User: The target is a permuted papain-like amidase of the YaeF/YiiX, C92 family, from Paenibacillus.

Target sequence: MKTKRVTYDEIKGSLQTGDLLFCHGIFTEALQVEAMQGSPWSHIGMVVRLPGFEEPLFWESTTTQTLEDVMEHRIKTGPMLVTLKERIATDVSDGYDALFAFRLLKGERNDGMLAKLKAFIEEVHEASFPSLERMAFELLEGKLLRVQAGFKSFFCSELVAETYMRLGIMDRSMPSNSYRPIDLSDRTDLPLTSGYALADELLTLQDV

Starting nanobody, numbered sequentially along the chain: EVQLVESGGGLVQAGGSLRLSCVASGIDISDDLMAWYRQPPGNERDWVATIIRKKISYADSVKGRFTVSRDNAKNTLYLQMNSLEPEDTATYYCWDHDYKIWGQGTLVTVSS

Predicted starting complex, target first:
């Protein structure tokens, strides 16, 4: 069955906290992770819906210093919360046609989940993005040795995996630093907590 | 039957060139997200290049040396590989992301 295609405008009203966005892309450190995993997805983040914001937000860990974090009102690296529209528009304006995929999360969203998410965002707001050498080491520790890295730094897929674990969407059978973007994609059978499932990828093409 | 078939691999001296083909049957790839990957001996499969519509992206290790093109009339994806290095030795695979299918691969060996 052919992968479905949607525009951002078509899907933005349906997006909920926990939906994933995969990026092909322009983030230098993420491209090296992409090369190691054999996948076009070099970056990943999570959709967040918060009271007080009409637009979907994007929870990500990155080194790109182009957008202001909407909660801290400053440009930063590491874990950050930005508007999803501006993230997508920024990638397009840097000379790439945006190449994205959404995976919609099926399952219950409630006020308890929102509270856990807010607590986690607050816990890690000063965390950094690890160096390439540290990221490779943490990934190796997680995948082969099942050793959990500390939470003073996060690479992109580590942040998403840890967030899912904190929200109860994914258990801790593997440490969060064992996950690459491909491991969260529809190319793998990612086990989620009962009552949750990720839908197949929806390709999102943004024409320039 | 739906399949992708790569061809054009072989033995080449460092500095040489090869052109790989990926012929699709049973599906139309003209508007698909297509990619080339390679698997060096004893290693995982690495991304090489992606094409969707007019947009082509390359891994840094091949940028400037490799060129992707698509001939929609022949339902074929190409990889032109120039200035080959021994580190380019791998089995090269064609991937259609829309249908989630791989080709069987074609071996490229670059000798020093």
């Amino acid at each position: 069955m052919k992968t479905k295609r949607v525009t951002y405008d078509e899907i933005k009203g349906s997006l909920q906290t926990g939906d994933l966005l995969f990026c092909h892309g322009i983030f230098t450190e993420a491209l090296q992770v992409e090369a190691m995993q054999g996948s076009p997805w070099s970056h990943i983040g999570m959709v967040v819906r918060l009271p007080g914001f009409e637009e979907p937000l994007f929870w990500e860990s990155t080194t790109t210093q182009t957008l202001e974090d909407v909660m801290e009102h400053r440009i930063k690296t590491g874990p950050m919360l930005v508007t999803l529209k501006e993230r997508i528009a920024t990638d397009v304006s840097d000379g790439y046609d945006a190449l994205f995929a959404f995976r919609l999360l099926k399952g219950e969203r409630n006020d308890g989940m929102l509270a856990k998410l807010k607590a986690f965002i607050e816990e890690v707001h000063e965390a950094s993005f690890p160096s390439l050498e540290r990221m490779a080491f943490e990934l190796l520790e997680g995948k082969l040795l099942r050793v959990q890295a500390g939470f003073k730094s996060f690479f992109c897929s580590e942040l998403v995996a840890e967030t899912y674990m904190r929200l109860g969407i994914m258990d801790r059978s593997m440490p969060s630093n064992s996950y690459r973007p491909i491991d969260l994609s529809d190319r793998t059978d990612l086990p989620l907590t009962s009552g949750y499932a990720l839908a197949d990828e929806l390709l999102t093409l943004q024409d320039v | 039957e739906v399949q992708l078939v790569e061809s054009g691999g072989g033995l080449v001296q460092a500095g040489g060139s090869l052109r790989l083909s990926c012929v699709a049957s049973g599906i139309d790839i003209s508007d698909d997200l297509m990619a080339w990957y390679r698997q060096p001996p004893g290693n995982e499969r690495d991304w090489v290049a992606t094409i969707i519509r007019k947009k082509i992206s390359y891994a840094d290790s091949v940028k400037g040396r490799f060129t992707v093109s698509r001939d929609n009339a022949k339902n074929t994806l190409y990889l032109q590989m120039n200035s080959l290095e021994p580190e380019d030795t791998a089995t090269y695979y064609c991937w259609d992301h829309d249908y989630k299918i791989w080709g069987q691969g074609t071996l490229v060996t670059v000798s020093s």

Advisor: All structures and binding effects here are model predictions, so experiments might show something different.

User: The first round is I52V+K55R, in CDR2. Ile52 rests against target Leu99 and Leu205, and Lys55 against target Tyr96 and Asp97. What happens?

Advisor: The pair scores level with the starting design, which remains the template. Val52 keeps only Leu205, while Arg55 hydrogen-bonds to the target backbone at Asp97 and Ala98. Gains and losses may cancel.

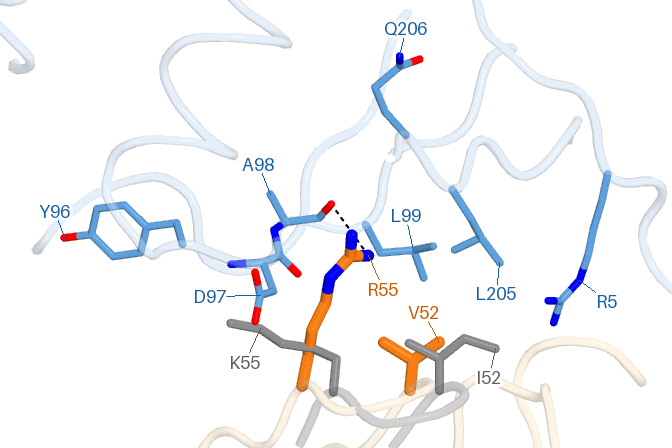
I52V+K55R near target Asp97, Ala98, Leu99 and Leu205, with old side chains gray, new ones orange and target residues blue. The close-ups each come from a single predicted structure, whose polar contacts are dashed; the text counts only contacts that most of the models share.

User: What about L33F+T50I? Leu33 in CDR1 touches target Leu99, while Thr50 in CDR2 only grazes target His24, Pro40 and Leu99.

Advisor: This is predicted to bind far better and becomes the template. Phe33 reaches target Trp41, Leu99 and Leu203, and Ile50 settles against His24. Both probably fill out a largely hydrophobic surface, though their contributions cannot be separated.

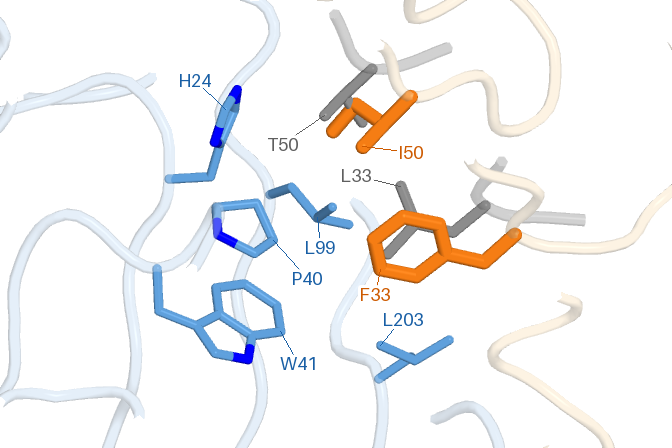
L33F+T50I beside target His24, Pro40, Trp41, Leu99 and Leu203.

User: And F33W, replacing the ring that sits on target Trp41, Leu99 and Leu203?

Advisor: It underperforms badly in silico, so Phe33 stays. No reliable binding pose emerges. Tryptophan's double ring may be too bulky to sit well here.

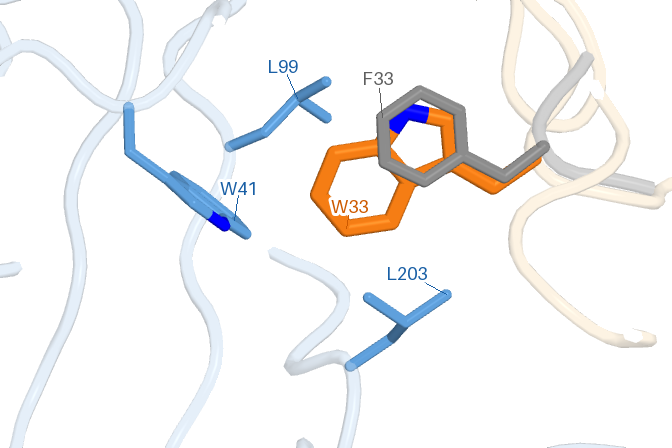
F33W with target Trp41, Leu99 and Leu203.

User: In CDR3, Tyr99 lies against target Lys2. What does Y99R do?

Advisor: It comes out ahead in the prediction and joins the template. Arg99 sits near the similarly charged Lys2, which would normally be unfavorable. Binder Asp31 gains a salt bridge to that lysine, while binder His97 loses a backbone hydrogen bond to target Thr3. These contacts do not clearly explain the gain.

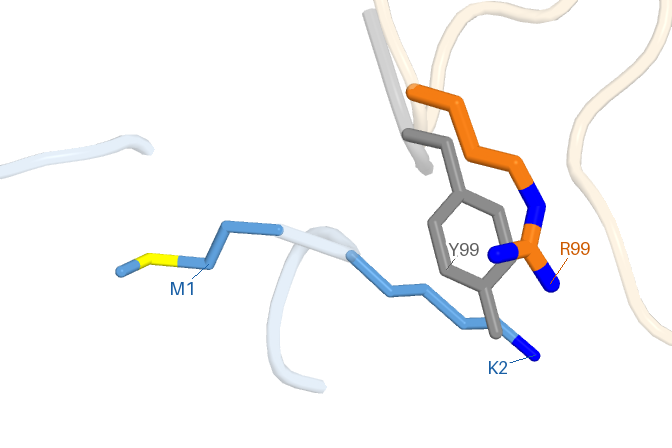
Y99R next to target Met1 and Lys2.

User: Next is R53F+S57W, in CDR2. Arg53 touches target Leu205 near the positive Arg5, and Ser57 hydrogen-bonds to target His24.

Advisor: The pair scores far below the template and is dropped. The model cannot place it with confidence. Tryptophan may crowd His24 where a small serine fits, but either change could be responsible.

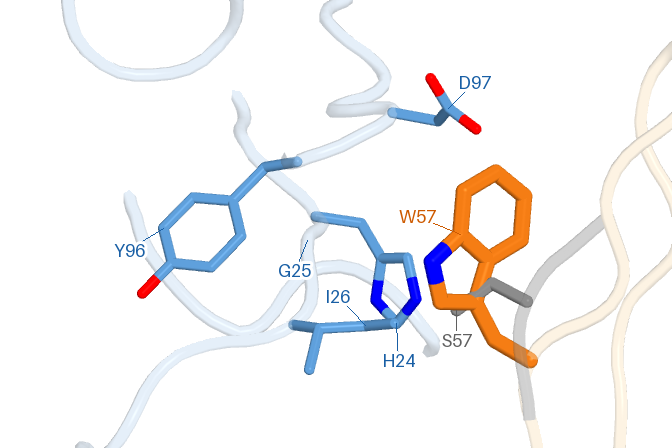
S57W near target His24, Ile26, Tyr96 and Asp97.

User: How does H97E+K100Y fare? In CDR3, His97 hydrogen-bonds to target Glu201, and Lys100 forms a salt bridge with target Asp186.

Advisor: It is predicted to diminish binding sharply and is discarded. There is no dependable pose, but adding a negative charge and removing a positive one probably suits this acidic patch poorly.

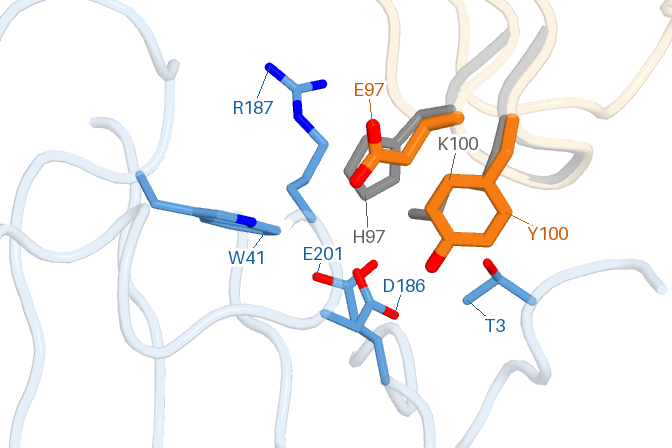
H97E+K100Y laid onto the template's pose, near target Asp186, Arg187 and Glu201.

User: And I52Y+D98Y? Ile52 contacts target Leu99 and Leu205. Asp98 in CDR3 lies along target Lys2 and Thr3, with backbone hydrogen bonds to Thr3 and a salt bridge to Arg5.

Advisor: This falls far behind in the prediction, and the template stands. Its placement is uncertain. Tyrosine cannot keep the salt bridge, and either new ring might crowd the interface.

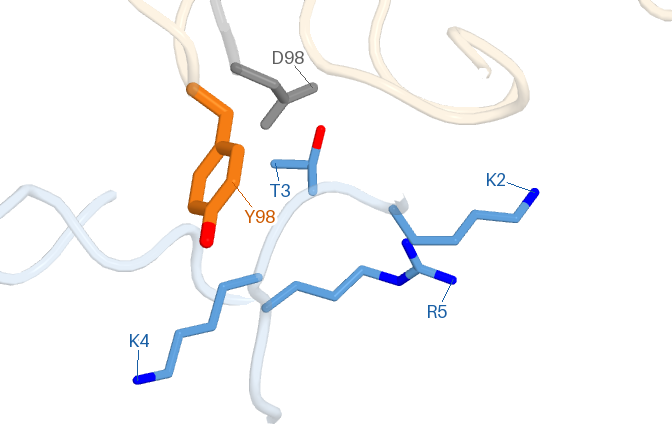
D98Y beside target Lys2, Thr3, Lys4 and Arg5.

User: Lys55 now touches target Asp97 and hydrogen-bonds to the backbone of Ala98. What about K55L?

Advisor: Predicted binding is essentially unchanged, so the template keeps lysine. Leu55 leans on both residues without the hydrogen bond, suggesting that packing can serve as well as positive charge here.

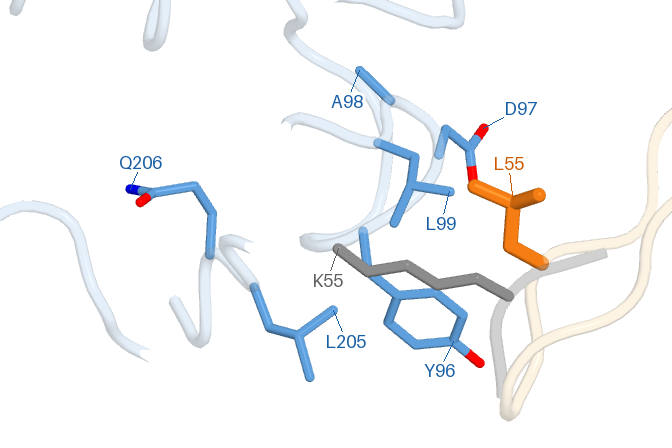
K55L near target Tyr96, Asp97 and Ala98.

User: What about R53E+K55L? Arg53 is still on target Leu205 near Arg5, and Lys55 on target Asp97 and Ala98.

Advisor: The combination outperforms the template in silico and replaces it. Glu53 keeps Leu205 and Leu55 keeps Asp97, although binder Asp31 loses its salt bridges to target Lys2 and Arg5. Since K55L alone is neutral, R53E is the likely source of the gain, plausibly by turning repulsion from Arg5 into a favorable charge match.

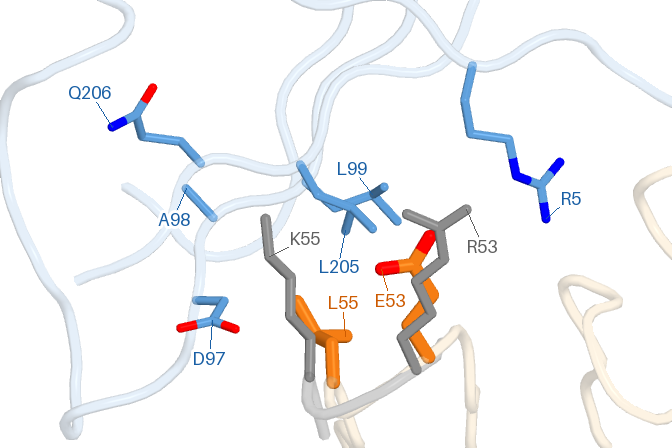
R53E+K55L with target Arg5, Asp97, Ala98 and Leu205.

User: Then comes D31N+E53I. Asp31 in CDR1 has a backbone hydrogen bond with target Arg5, and Glu53 touches target Leu205.

Advisor: It is predicted to bind much worse and is not kept. Both contacts survive, so they do not explain the drop. Losing two negative charges near target Lys2 and Arg5 may weaken longer-range attraction.

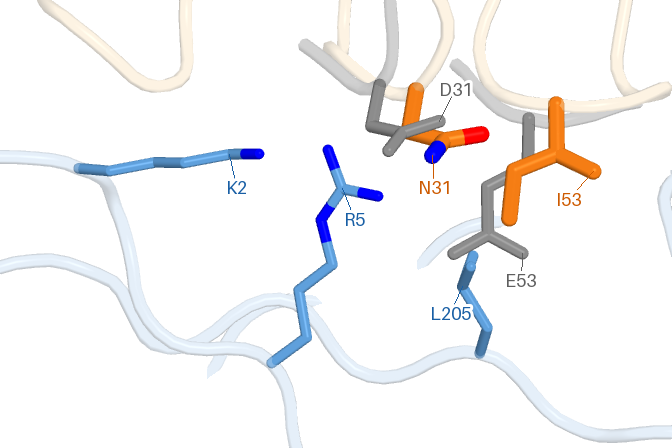
D31N+E53I near target Lys2, Arg5 and Leu205.

User: What does L55A+D98N do? Leu55 rests on target Asp97, and Asp98 holds target Lys2, Thr3 and Arg5.

Advisor: It scores well below the template, which stays. No convincing pose is found. Alanine has little reach and asparagine lacks the charge for a salt bridge, so either could matter.

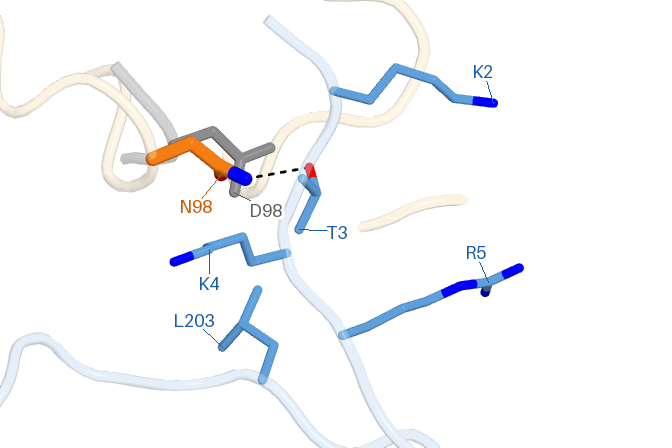
D98N beside target Lys2, Thr3, Arg5 and Leu203.

User: And F33L+S57K? Phe33 now contacts target Leu99 and Leu203, and Ser57 hydrogen-bonds to target His24.

Advisor: The pair underperforms by a wide margin in silico and is set aside. Leu33 keeps both leucines, but Lys57 touches His24 without a hydrogen bond. Framework Asp46 and Trp47 also lose hydrogen bonds to the target backbone at Gly38 and Ser39. The smaller residue at 33 or the longer one at 57 may shift the fit.

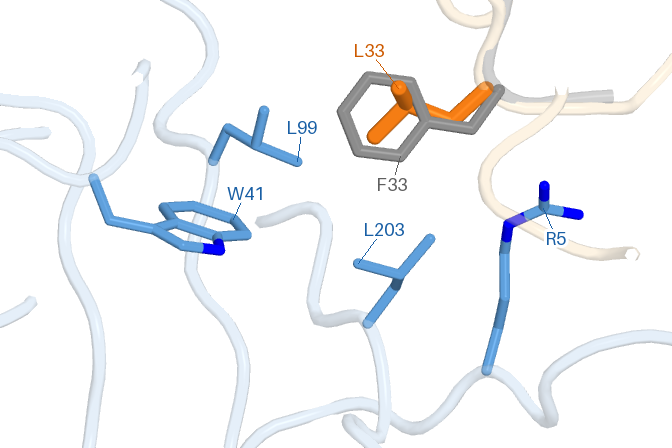
F33L with target Trp41, Leu99 and Leu203.

User: Next is I50T+L55R. Ile50 sits against target His24 and Pro40, and Leu55 against target Asp97.

Advisor: Predicted binding is far worse, so neither is kept. Thr50 hardly reaches its partners, Arg55 hydrogen-bonds to the target backbone at Ala98 and Gln206, and the same framework bonds disappear. Arg55 appears tolerated in the first round, making lost packing at 50 the likelier cause.

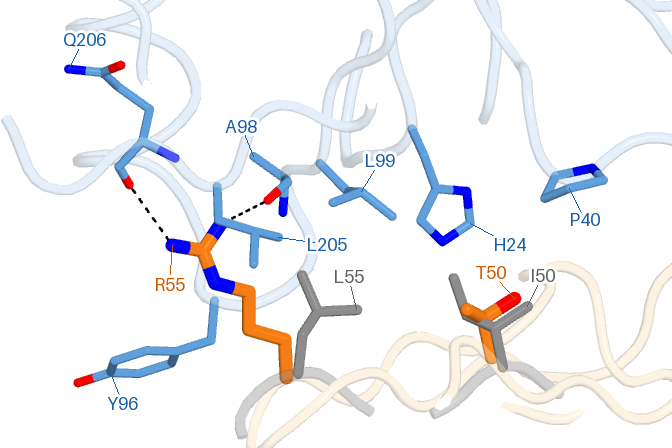
I50T+L55R near target His24, Pro40, Ala98 and Gln206.

User: How about L55V+W95F? Leu55 touches target Asp97, while Trp95 in CDR3 just brushes target Arg187.

Advisor: This comes out behind in the prediction, leaving the template in place. Val55 still meets Asp97, and Phe95 now lies against Arg187. The contacts offer no clear reason, though both side chains are smaller.

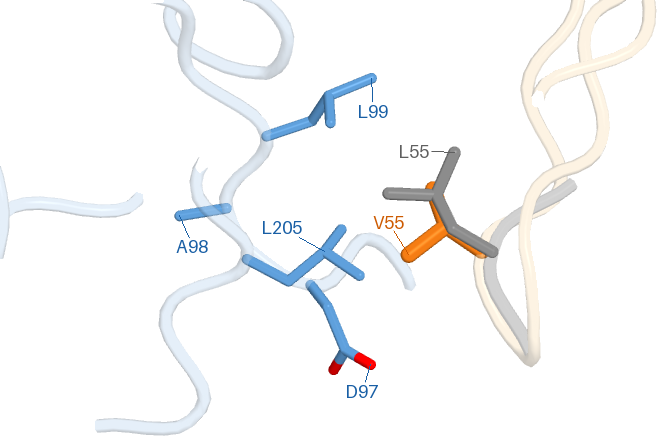
L55V near target Asp97, Ala98, Leu99 and Leu205.

User: And L55A alone, at that same contact with target Asp97?

Advisor: It is predicted to diminish binding greatly, so Leu55 stays. Ala55 makes no lasting contact with the target, suggesting that this position needs length. It also means the L55A+D98N result cannot be pinned on Asn98.

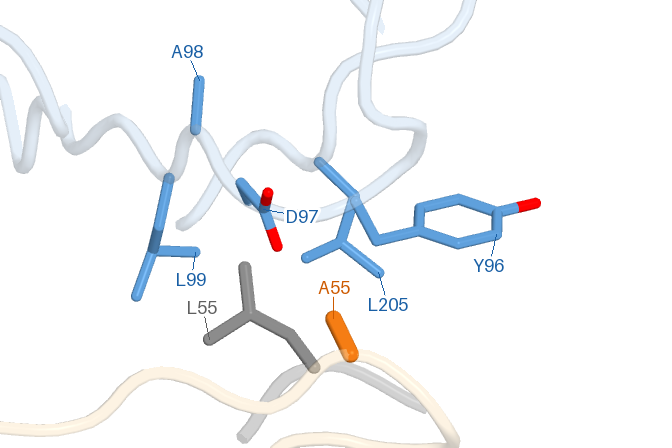
L55A with target Tyr96, Asp97 and Ala98.

User: What about K100Y alone, where Lys100 pairs with target Asp186?

Advisor: It scores below the template and is dropped. Tyr100 touches and hydrogen-bonds to Asp186, but a neutral hydroxyl probably cannot match the salt bridge. Binder Ile52 also loses target Leu99.

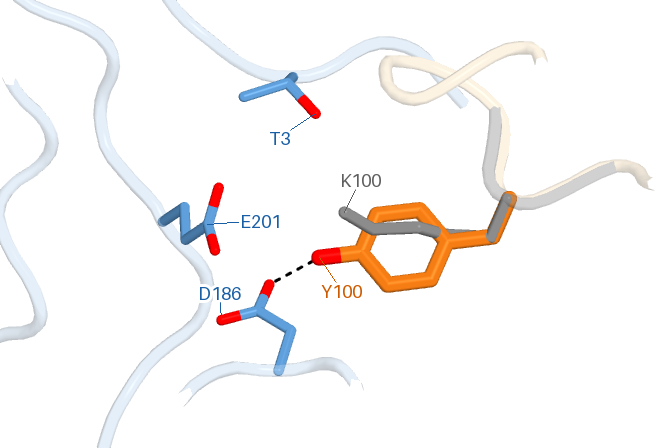
K100Y near target Thr3, Asp186 and Glu201.

User: In CDR1, Asp32 forms a salt bridge with target Lys2, and Phe33 sits on target Leu99 and Leu203. What does D32Y+F33W do?

Advisor: It is predicted to bind far worse, and the template holds. Tyr32 merely touches Lys2. Trp33 trades Leu99 for target Thr3 and Trp41, while binder Ile50 loses target His24. The lost charge and added bulk may both contribute.

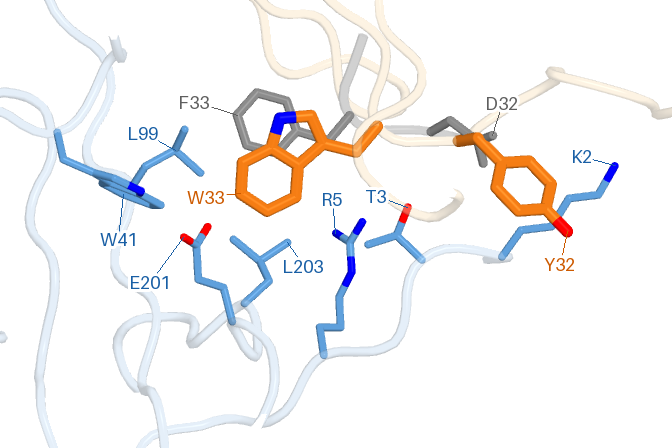
D32Y+F33W beside target Lys2, Thr3, Trp41, Leu99 and Leu203.

User: And F33W+D98E? Phe33 has those two target leucines, and Asp98 holds target Lys2, Thr3 and Arg5.

Advisor: It lands far behind in the prediction and is not adopted. Trp33 adds target Trp41, and Glu98 forms salt bridges with both Lys2 and Arg5, but framework Asp46 loses target Gln37 and Gly38. Every Trp33 variant fares poorly, so its bulk may outweigh the added contacts.

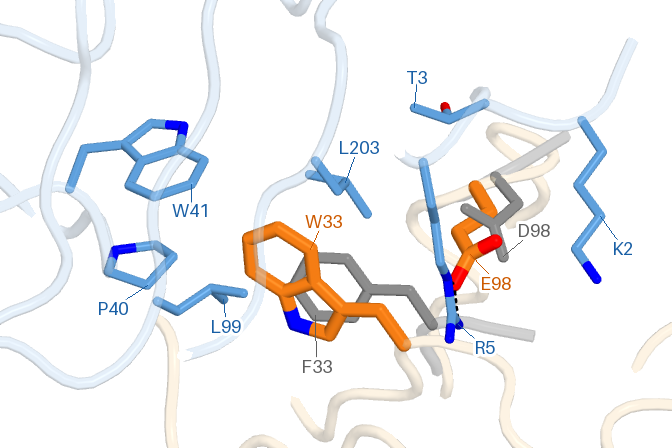
F33W+D98E with target Lys2, Arg5, Trp41, Leu99 and Leu203.

User: Which design is best overall, and what does this target want?

Advisor: The best carries L33F+T50I+R53E+K55L+Y99R. It is predicted to bind far better than the start, with a confidently modelled interface.

Final sequence: EVQLVESGGGLVQAGGSLRLSCVASGIDISDDFMAWYRQPPGNERDWVAIIIEKLISYADSVKGRFTVSRDNAKNTLYLQMNSLEPEDTATYYCWDHDRKIWGQGTLVTVSS

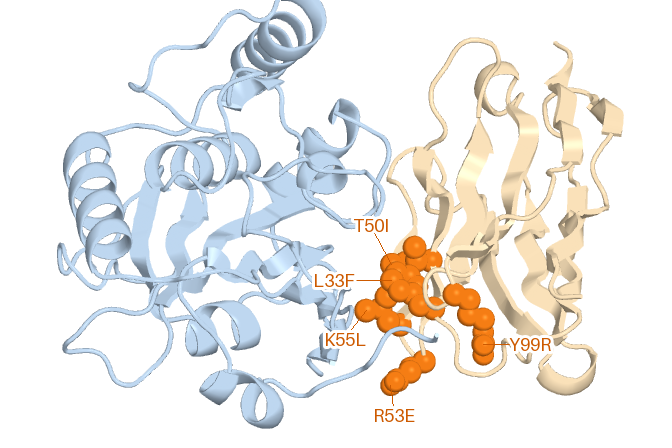
The whole final complex, with the target pale blue, the binder pale orange and the side chains that differ from the start as orange spheres.

The predictions favor a well-filled hydrophobic center, with binder Phe33 on target Leu99 and Leu203, Ile50 on target His24 and Pro40, and Ile52 on target Leu99 and Leu205. Binder position 55 needs enough length to reach target Asp97, as leucine and lysine do. The small binder Ser57 hydrogen-bonds to His24, and framework Asp46 and Trp47 hold the target's Gln37 to Pro40 loop.

Around that center, they mostly favor complementary charge: binder Asp31, Asp32, Glu53 and Asp98 toward target Lys2 and Arg5, and binder His97 and Lys100 toward target Glu201 and Asp186. Binder Arg99 is a favored but unexplained exception.

The clearest things to avoid, by these predictions, are tryptophan at binder position 33, alanine at 55 and tyrosine at 100. Removing the binder's acidic residues, enlarging Ser57 or shrinking Ile50 also looks unfavorable, though that evidence comes only from paired changes.